Student: The target is an NRDE family protein from unclassified Porticoccaceae.

Target sequence: MCLLAIAFNHRPDVALAVCSNRDEFYQRPTLPMHWWQDMPVLAGRDKKEGGTWMGLSRSGRFAAVTNFRDLSKPGFHEARPKSRGNLVTDFLCSQASAQNWVNSVLESLDLYGGFNLLIYDGEQLLYLNNFNNQVRSLEPGIYALSNHLLDSPWPKVDYARQRLTETLDDQRSNQQICDDLLGLLEKNQNYPDHLLPDTGVSADWERRLSSAFIVAEDYGTRASTSIVLSNSGSSVAERTYIKGIAEQSEIFTF

Starting nanobody, numbered sequentially: QVQLVESGGGLVQAGGSLRLSCAASGRTSSIFRVGWFRQAQGKEREFVATIILEDDFTYYTNSVKGRFTISRDDATNTVYLQMNSLKPEDTAIYYCAAALDFFGISLKRTSEFNYWGQGTQVTVSS

Predicted structure:
């Protein structure tokens, strides 16, 4: 997961609205979003680790995780005993409140690589990361996340927040919102160098990675996903890509 | 800056095994991927295997899949290539390479790797 925007109680009729892009190696085996057979989860599935980066439960829980790399530590990037994708599935399958669930995992955060986690239990939206061990109960509003802290002032993060706000300020059905959100993150635009973050990669790579939608030879945006949880029901739309070319589109209502 | 030193090459009979090592030093915390490449005499350098250090995702060229295994040891900042069931066609200079990219744009292209070792000779006799 490389970019996510989320609106929490921004409109009275929409509890949650999410749009996201997942970037990954094209060769990494992945299933697109589907209802899983072994647990009550709607998500894509990473076949290497068996977990996911974002999903929903049938009871209306939501979770998403992004990776965070800590370049300040010496040595190779250390493999950790637990996959970050398991945070998502564990929460989605839990019946605990978001706060109680977070409390139950606080002592095991060092078992995972660096992450940002957003979880929604039907009432609260919480943000958790393990690089400064922050837990935040989020107020109603609009937030965005990439591979850094929540609402980092990166051009694509600001773009995602602005576009989500504009879409939700119009009167639209859940399906119209999902369709509009699905298209918002297809922007393949570079930004001027002075606006780019310094994440420890080359300047050329900071430019390439600044786009909401990424296309490279072996790596890029593989899925765009939109979610609306509202008073009148839930809608999900996903479009998959190979090298920037749309492959499949799916719609889920429940 | 990153430096890479290969070792473990040598002469071996067909069907034998060798283990190559790639020891990394310098700014190793910035390494995202390590790859093995090889160059037979009179040919272009070709991709053999790569490992993504974040989650140990591995990828192999078809001619070595099932025979070669790439792995790592974080305590020594070393990446290994275990080569089993060696064939005369595996004879080449083997190079390790490191990519500093946070993202893996290409798993296979030599231009995507920032640092290279000097190479180690592997010779497989019939």
């Amino acid at each position: 997961m490389c970019l996510l925007a989320i609106a929490f109680n921004h409109r009275p009729d929409v509890a949650l609205a999410v749009c996201s892009n997942r970037d990954e190696f094209y060769q990494r085996p992945t299933l697109p979003m589907h209802w899983w057979q072994d647990m009550p989860v709607l998500a894509g599935r990473d076949k290497k680790e068996g977990g996911t980066w974002m999903g929903l439960s049938r009871s209306g829980r939501f979770a998403a995780v992004t990776n965070f790399r800590d370049l300040s530590k010496p040595g190779f990037h250390e493999a950790r005993p637990k996959s970050r994708g398991n945070l998502v599935t564990d929460f989605l399958c839990s019946q605990a409140s978001a706060q109680n669930w977070v409390n139950s995992v606080l002592e095991s955060l060092d078992l995972y690589g660096g992450f940002n986690l957003l979880i929604y239990d039907g009432e609260q939206l919480l943000y958790l990361n393990n690089f400064n061990n922050q837990v935040r109960s989020l107020e109603p509003g609009i937030y965005a996340l990439s591979n850094h802290l929540l609402d980092s002032p990166w051009p694509k993060v600001d773009y995602a927040r602005q576009r989500l706000t504009e879409t939700l300020d119009d009167q639209r059905s859940n399906q119209q919102i999902c369709d509009d959100l699905l298209g918002l993150l297809e922007k393949n635009q570079n930004y001027p160098d002075h606006l780019l973050p310094d994440t420890g990669v080359s300047a050329d790579w900071e430019r390439r990675l600044s786009s909401a939608f990424i296309v490279a030879e072996d790596y890029g945006t593989r899925a765009s996903t939109s979610i609306v949880l509202s008073n009148s029901g839930s809608s999900v739309a996903e479009r998959t890509y190979i090298k920037g070319i749309a492959e499949q589109s799916e719609i889920f209502t429940f | 800056q990153v430096q890479l030193v290969e070792s473990g090459g040598g002469l071996v009979q067909a069907g034998g095994s060798l283990r190559l090592s790639c020891a990394a030093s310098g700014r190793t915390s910035s390494i995202f991927r390590v790859g093995w490449f090889r160059q037979a005499q009179g040919k272009e350098r070709e991709f053999v295997a790569t490992i993504i250090l974040e989650d140990d995702f591995t990828y192999y060229t078809n001619s070595v899949k099932g025979r070669f295994t790439i792995s790592r040891d974080d305590a020594t900042n070393t990446v290994y290539l275990q080569m089993n069931s060696l064939k005369p066609e595996d004879t080449a200079i083997y190079y390790c390479a490191a990519a500093l990219d946070f993202f893996g744009i290409s798993l296979k292209r030599t231009s995507e790797f920032n640092y290279w070792g000097q190479g180690t000779q592997v010779t497989v006799s019939s």

Tutor: All structures and binding outcomes here are computed predictions, and none is an experimental measurement.

Student: What happens with F102D and F103I together, in the binder's CDR3?

Tutor: The starting design has no reliable placement on the target, so neither phenylalanine has known partners. The pair is predicted to be neutral, and the placement stays uncertain. We keep the start as the working design.

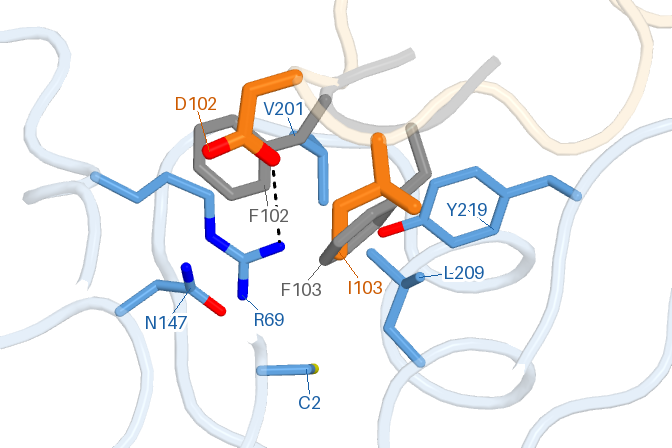
F102D and F103I, with old side chains gray, new ones orange and target residues, including V201, L209 and Y219, blue. Throughout, dashed lines are the polar contacts of just the one model drawn; a bond that most other predictions lack is treated as absent in the text.

Student: And D55W, in CDR2?

Tutor: D55 has no assignable contacts either. Predicted binding is reduced. The mutant trades a small acid for a bulky ring, but without a dependable pose the cause is unclear.

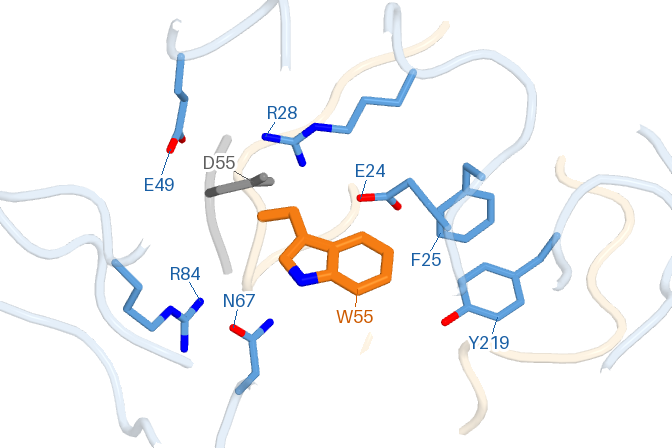
D55W with target residues including R28, E49 and R84.

Student: What about G104S, in CDR3?

Tutor: The glycine's partners are unknown, and predicted binding is essentially unchanged. The serine grazes the target's F25 and Y219, perhaps too lightly to matter. It is not kept.

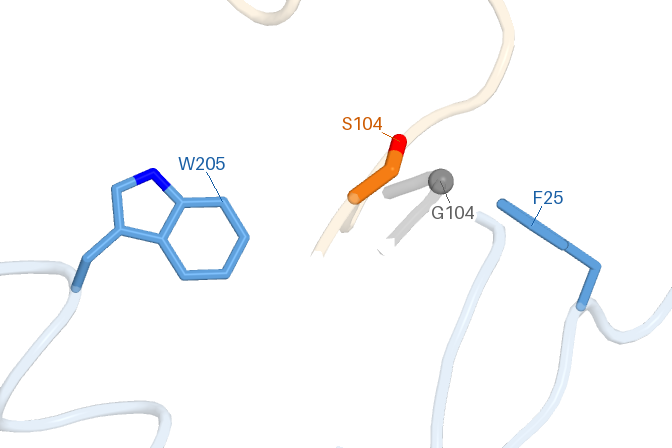
G104S with target F25 and W205.

Student: How does L53P fare in CDR2?

Tutor: L53 cannot be placed against the target. The mutant is inferior by the score, and its pose is also unsettled. Proline restricts the backbone and might distort the loop, though no contacts confirm that.

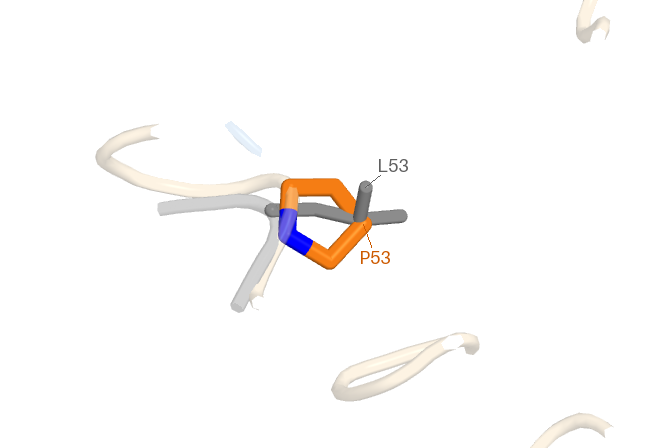
L53P, with the old binder laid onto the new pose and no target residue near enough to draw.

Student: Does adding a hydroxyl with F32Y change anything in CDR1?

Tutor: F32 has no established partners. The replacement is predicted to be neutral and leaves the docking uncertain, so we stay with the start.

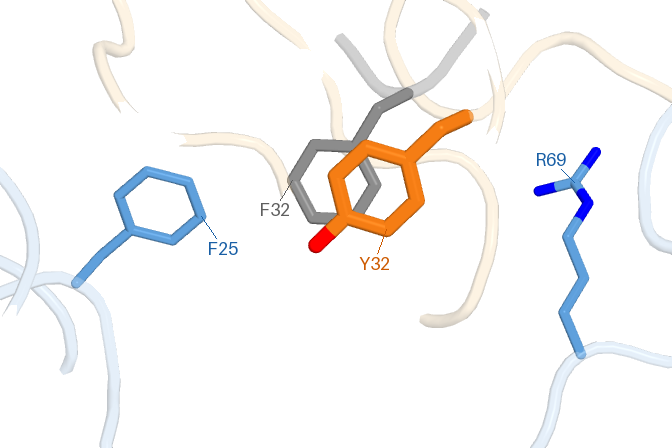
F32Y with target F25 and R69.

Student: What does S29F do in the same loop?

Tutor: Starting from a serine with no known contacts, computed binding goes up. F29 rests against the target's P74, G75 and H77, and forms a backbone-to-backbone hydrogen bond with G75. The broad ring probably gives CDR1 a foothold that serine cannot. This becomes the working design, now with a credible pose.

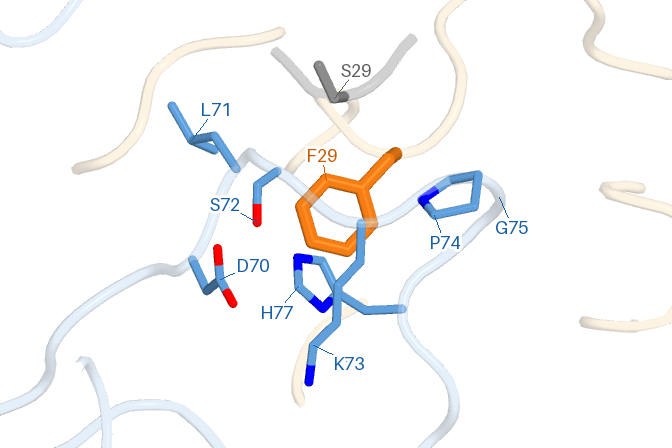
S29F with target residues including P74, G75 and H77.

Student: What if that position becomes tyrosine, F29Y?

Tutor: F29 has the P74, G75 and H77 contacts just described, and predicted affinity is about the same after the swap. Y29 keeps the G75 hydrogen bond and lies along the target stretch from L71 to G75. Elsewhere, binder D55 is no longer close to the like-charged target E49. Either ring seems to suit position 29, and F29 stays.

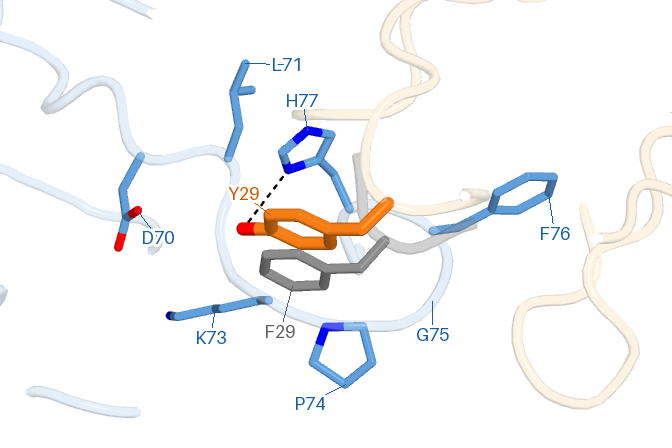
F29Y with target residues including L71, K73, P74 and G75.

Student: And L107V, in CDR3?

Tutor: L107 leans on the target's F25 and Q27 and hydrogen-bonds to D218 through backbone. Predicted affinity decreases sharply, and the pose becomes unreliable. Valine is shorter and branches near the backbone, so it may fail to reach that surface.

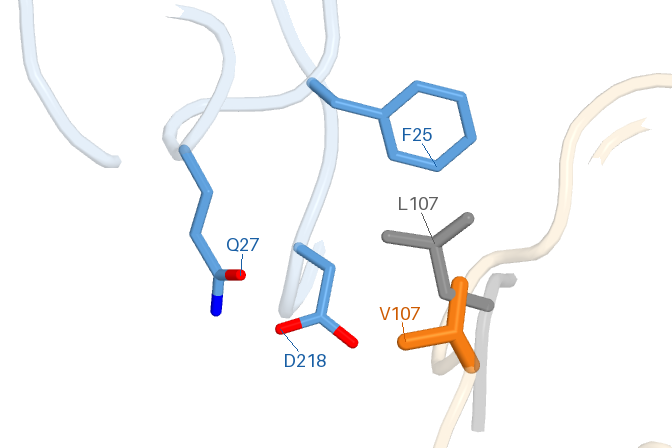
L107V with target F25, Q27 and D218.

Student: What about D55Y with L107R?

Tutor: Besides those L107 contacts, this involves D55, which makes a salt bridge with target R28 and a backbone hydrogen bond with K48, while sitting near E49. The pair is predicted to be strongly deleterious, with no trustworthy pose. Losing the acid or putting a charge on a nonpolar contact could be responsible; this mutant cannot separate them.

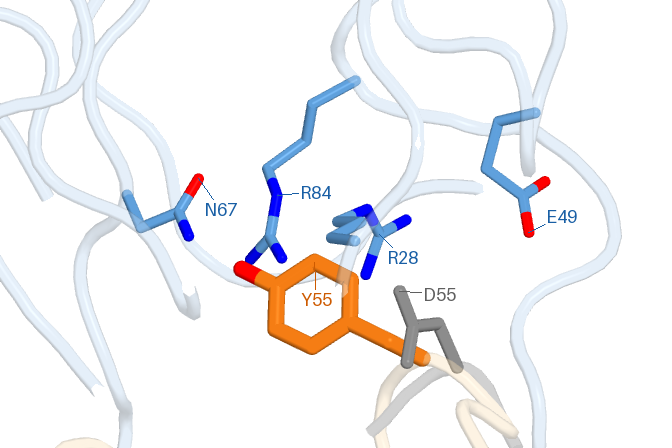
D55Y in the double mutant, laid onto the earlier design's pose, with target R28, E49, N67 and R84.

Student: And D55Y alone?

Tutor: It replaces the same partner of R28 and K48, leaving L107 intact. Computed binding falls steeply and the placement is lost, so D55Y is damaging enough by itself. Tryptophan also fared poorly here, suggesting that a small acid suits the R28 region better than a large ring, despite nearby E49.

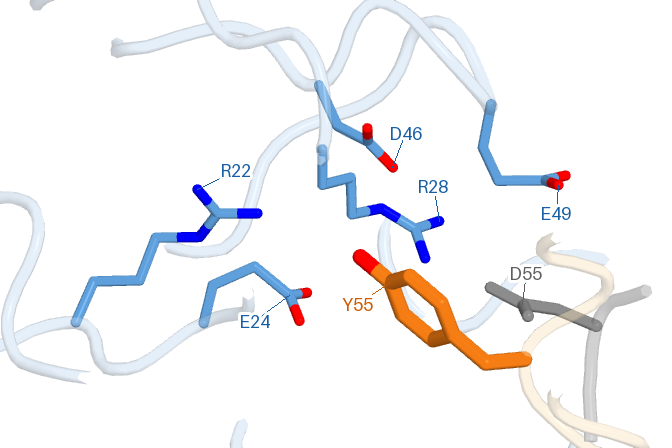
D55Y laid onto the earlier design's pose, with target residues including R28 and E49.

Student: How does reversing a CDR3 charge with R109E turn out?

Tutor: R109 forms a salt bridge with target E217. Predicted binding is reduced, and the docking is no longer clear. Glutamate probably turns an attraction into a repulsion, so R109 stays.

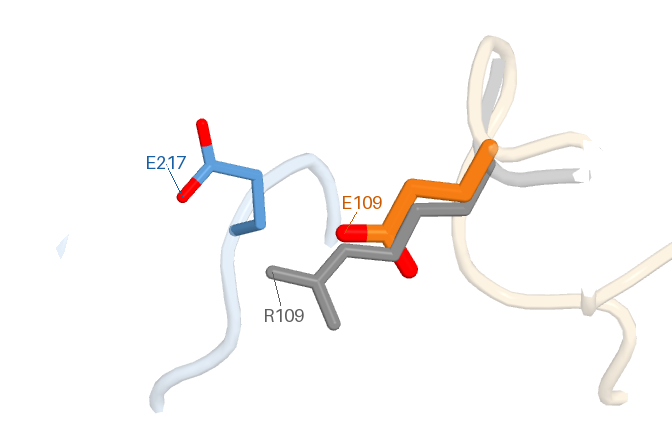
R109E with target E217.

Student: What about F29L together with E112N?

Tutor: F29 lies on the target loop around G75, and E112, in CDR3, touches target W205. This mutant is far inferior by the score and has no dependable pose. Leucine may cover the loop less well than a ring, but E112N could equally be at fault.

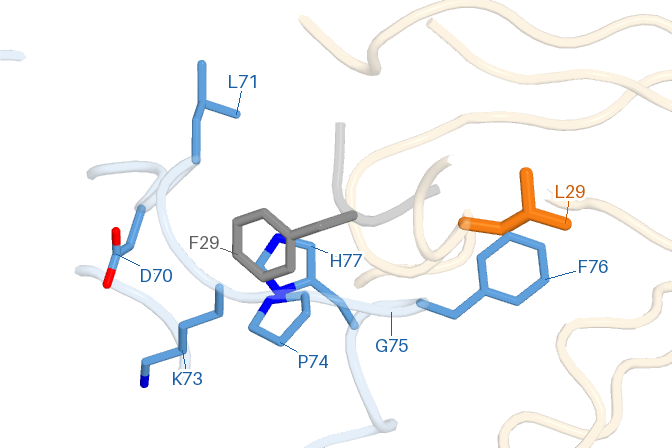
F29L laid onto the earlier design's pose, with target residues including P74, G75 and H77.

Student: What happens with F57W in CDR2 and I105F in CDR3?

Tutor: F57 contacts the target's Q27, R28 and K48, while I105 touches W205. Predicted affinity increases greatly. W57 keeps those partners and adds F25. F105 nestles among W205, R208, L209, A216 and Y219, with backbone-to-backbone hydrogen bonds to D218 and Y219. Binder F102 also gains target L71. The larger side chains probably fill these surfaces better, though neither can be credited alone. Both join F29 in the working design.

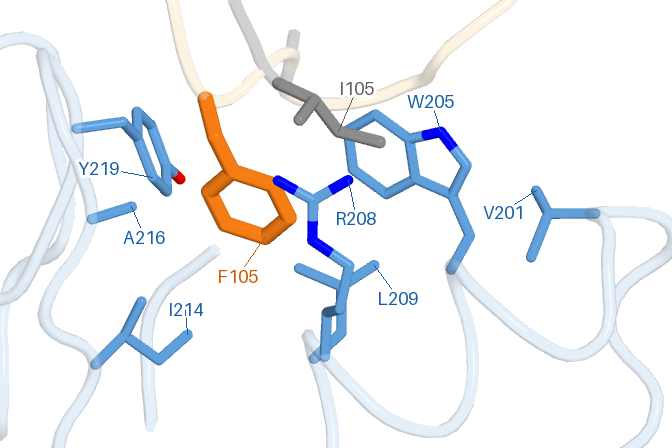
I105F with target residues including W205, R208, L209 and Y219.

Student: And A99I, in CDR3?

Tutor: A99 makes no consistent contact with the target. Predicted binding is much improved. I99 reaches target W205, while binder F102 leaves R69 and L71 and gains L209, and binder F103 gains F25. The added nonpolar bulk probably both covers the tryptophan and reseats the loop. I99 goes into the working design.

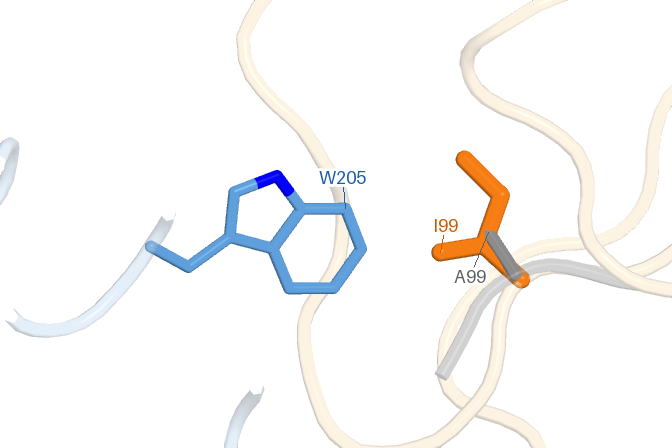
A99I with target W205.

Student: What does E54G do in CDR2?

Tutor: E54 forms a salt bridge with target R84. The replacement is predicted to be highly deleterious, and the pose becomes doubtful. Glycine removes the charge and may also loosen the loop, so E54 stays.

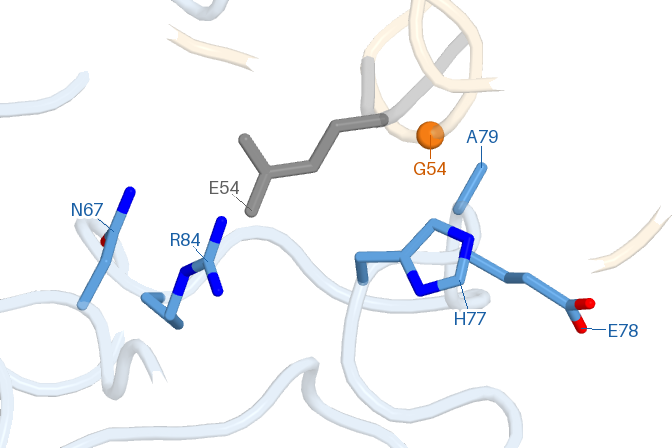
E54G laid onto the earlier design's pose, with target residues including H77 and R84.

Student: Which design comes out best overall?

Tutor: The one carrying S29F, F57W, A99I and I105F. Its predicted binding is far better than the start's, and its interface is modelled with confidence.

Final sequence: QVQLVESGGGLVQAGGSLRLSCAASGRTFSIFRVGWFRQAQGKEREFVATIILEDDWTYYTNSVKGRFTISRDDATNTVYLQMNSLKPEDTAIYYCAAILDFFGFSLKRTSEFNYWGQGTQVTVSS

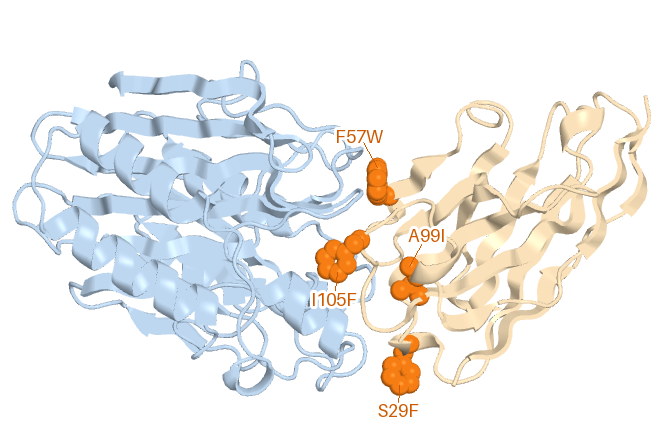
The final complex, with the target pale blue, the binder pale orange and side chains that differ from the start as orange spheres.

Student: So what does this target want from a binder?

Tutor: The predictions favor large nonpolar side chains in CDR3. The binder's I99, F102 and F105 gather on the target helix bearing W205, with F105 also bonding to the backbone of D218 and Y219. The target's F25 is covered by binder I52, W57, F103 and L107, and W57 and L107 extend to Q27.

In CDR1, they favor an aromatic residue at 29, with phenylalanine and tyrosine comparable in the background tested. In the final model, F29 makes a backbone hydrogen bond with target H77, while binder F32 lies against L71 and H77.

They also favor complementary charges: acids at binder 54 and 55 for target R84 and R28, and a base at 109 for E217. The things to avoid are glycine at 54, large rings at 55, an acid at 109, valine at 107 and proline at 53. The pair F29L and E112N is also disfavored, though their separate effects are unknown.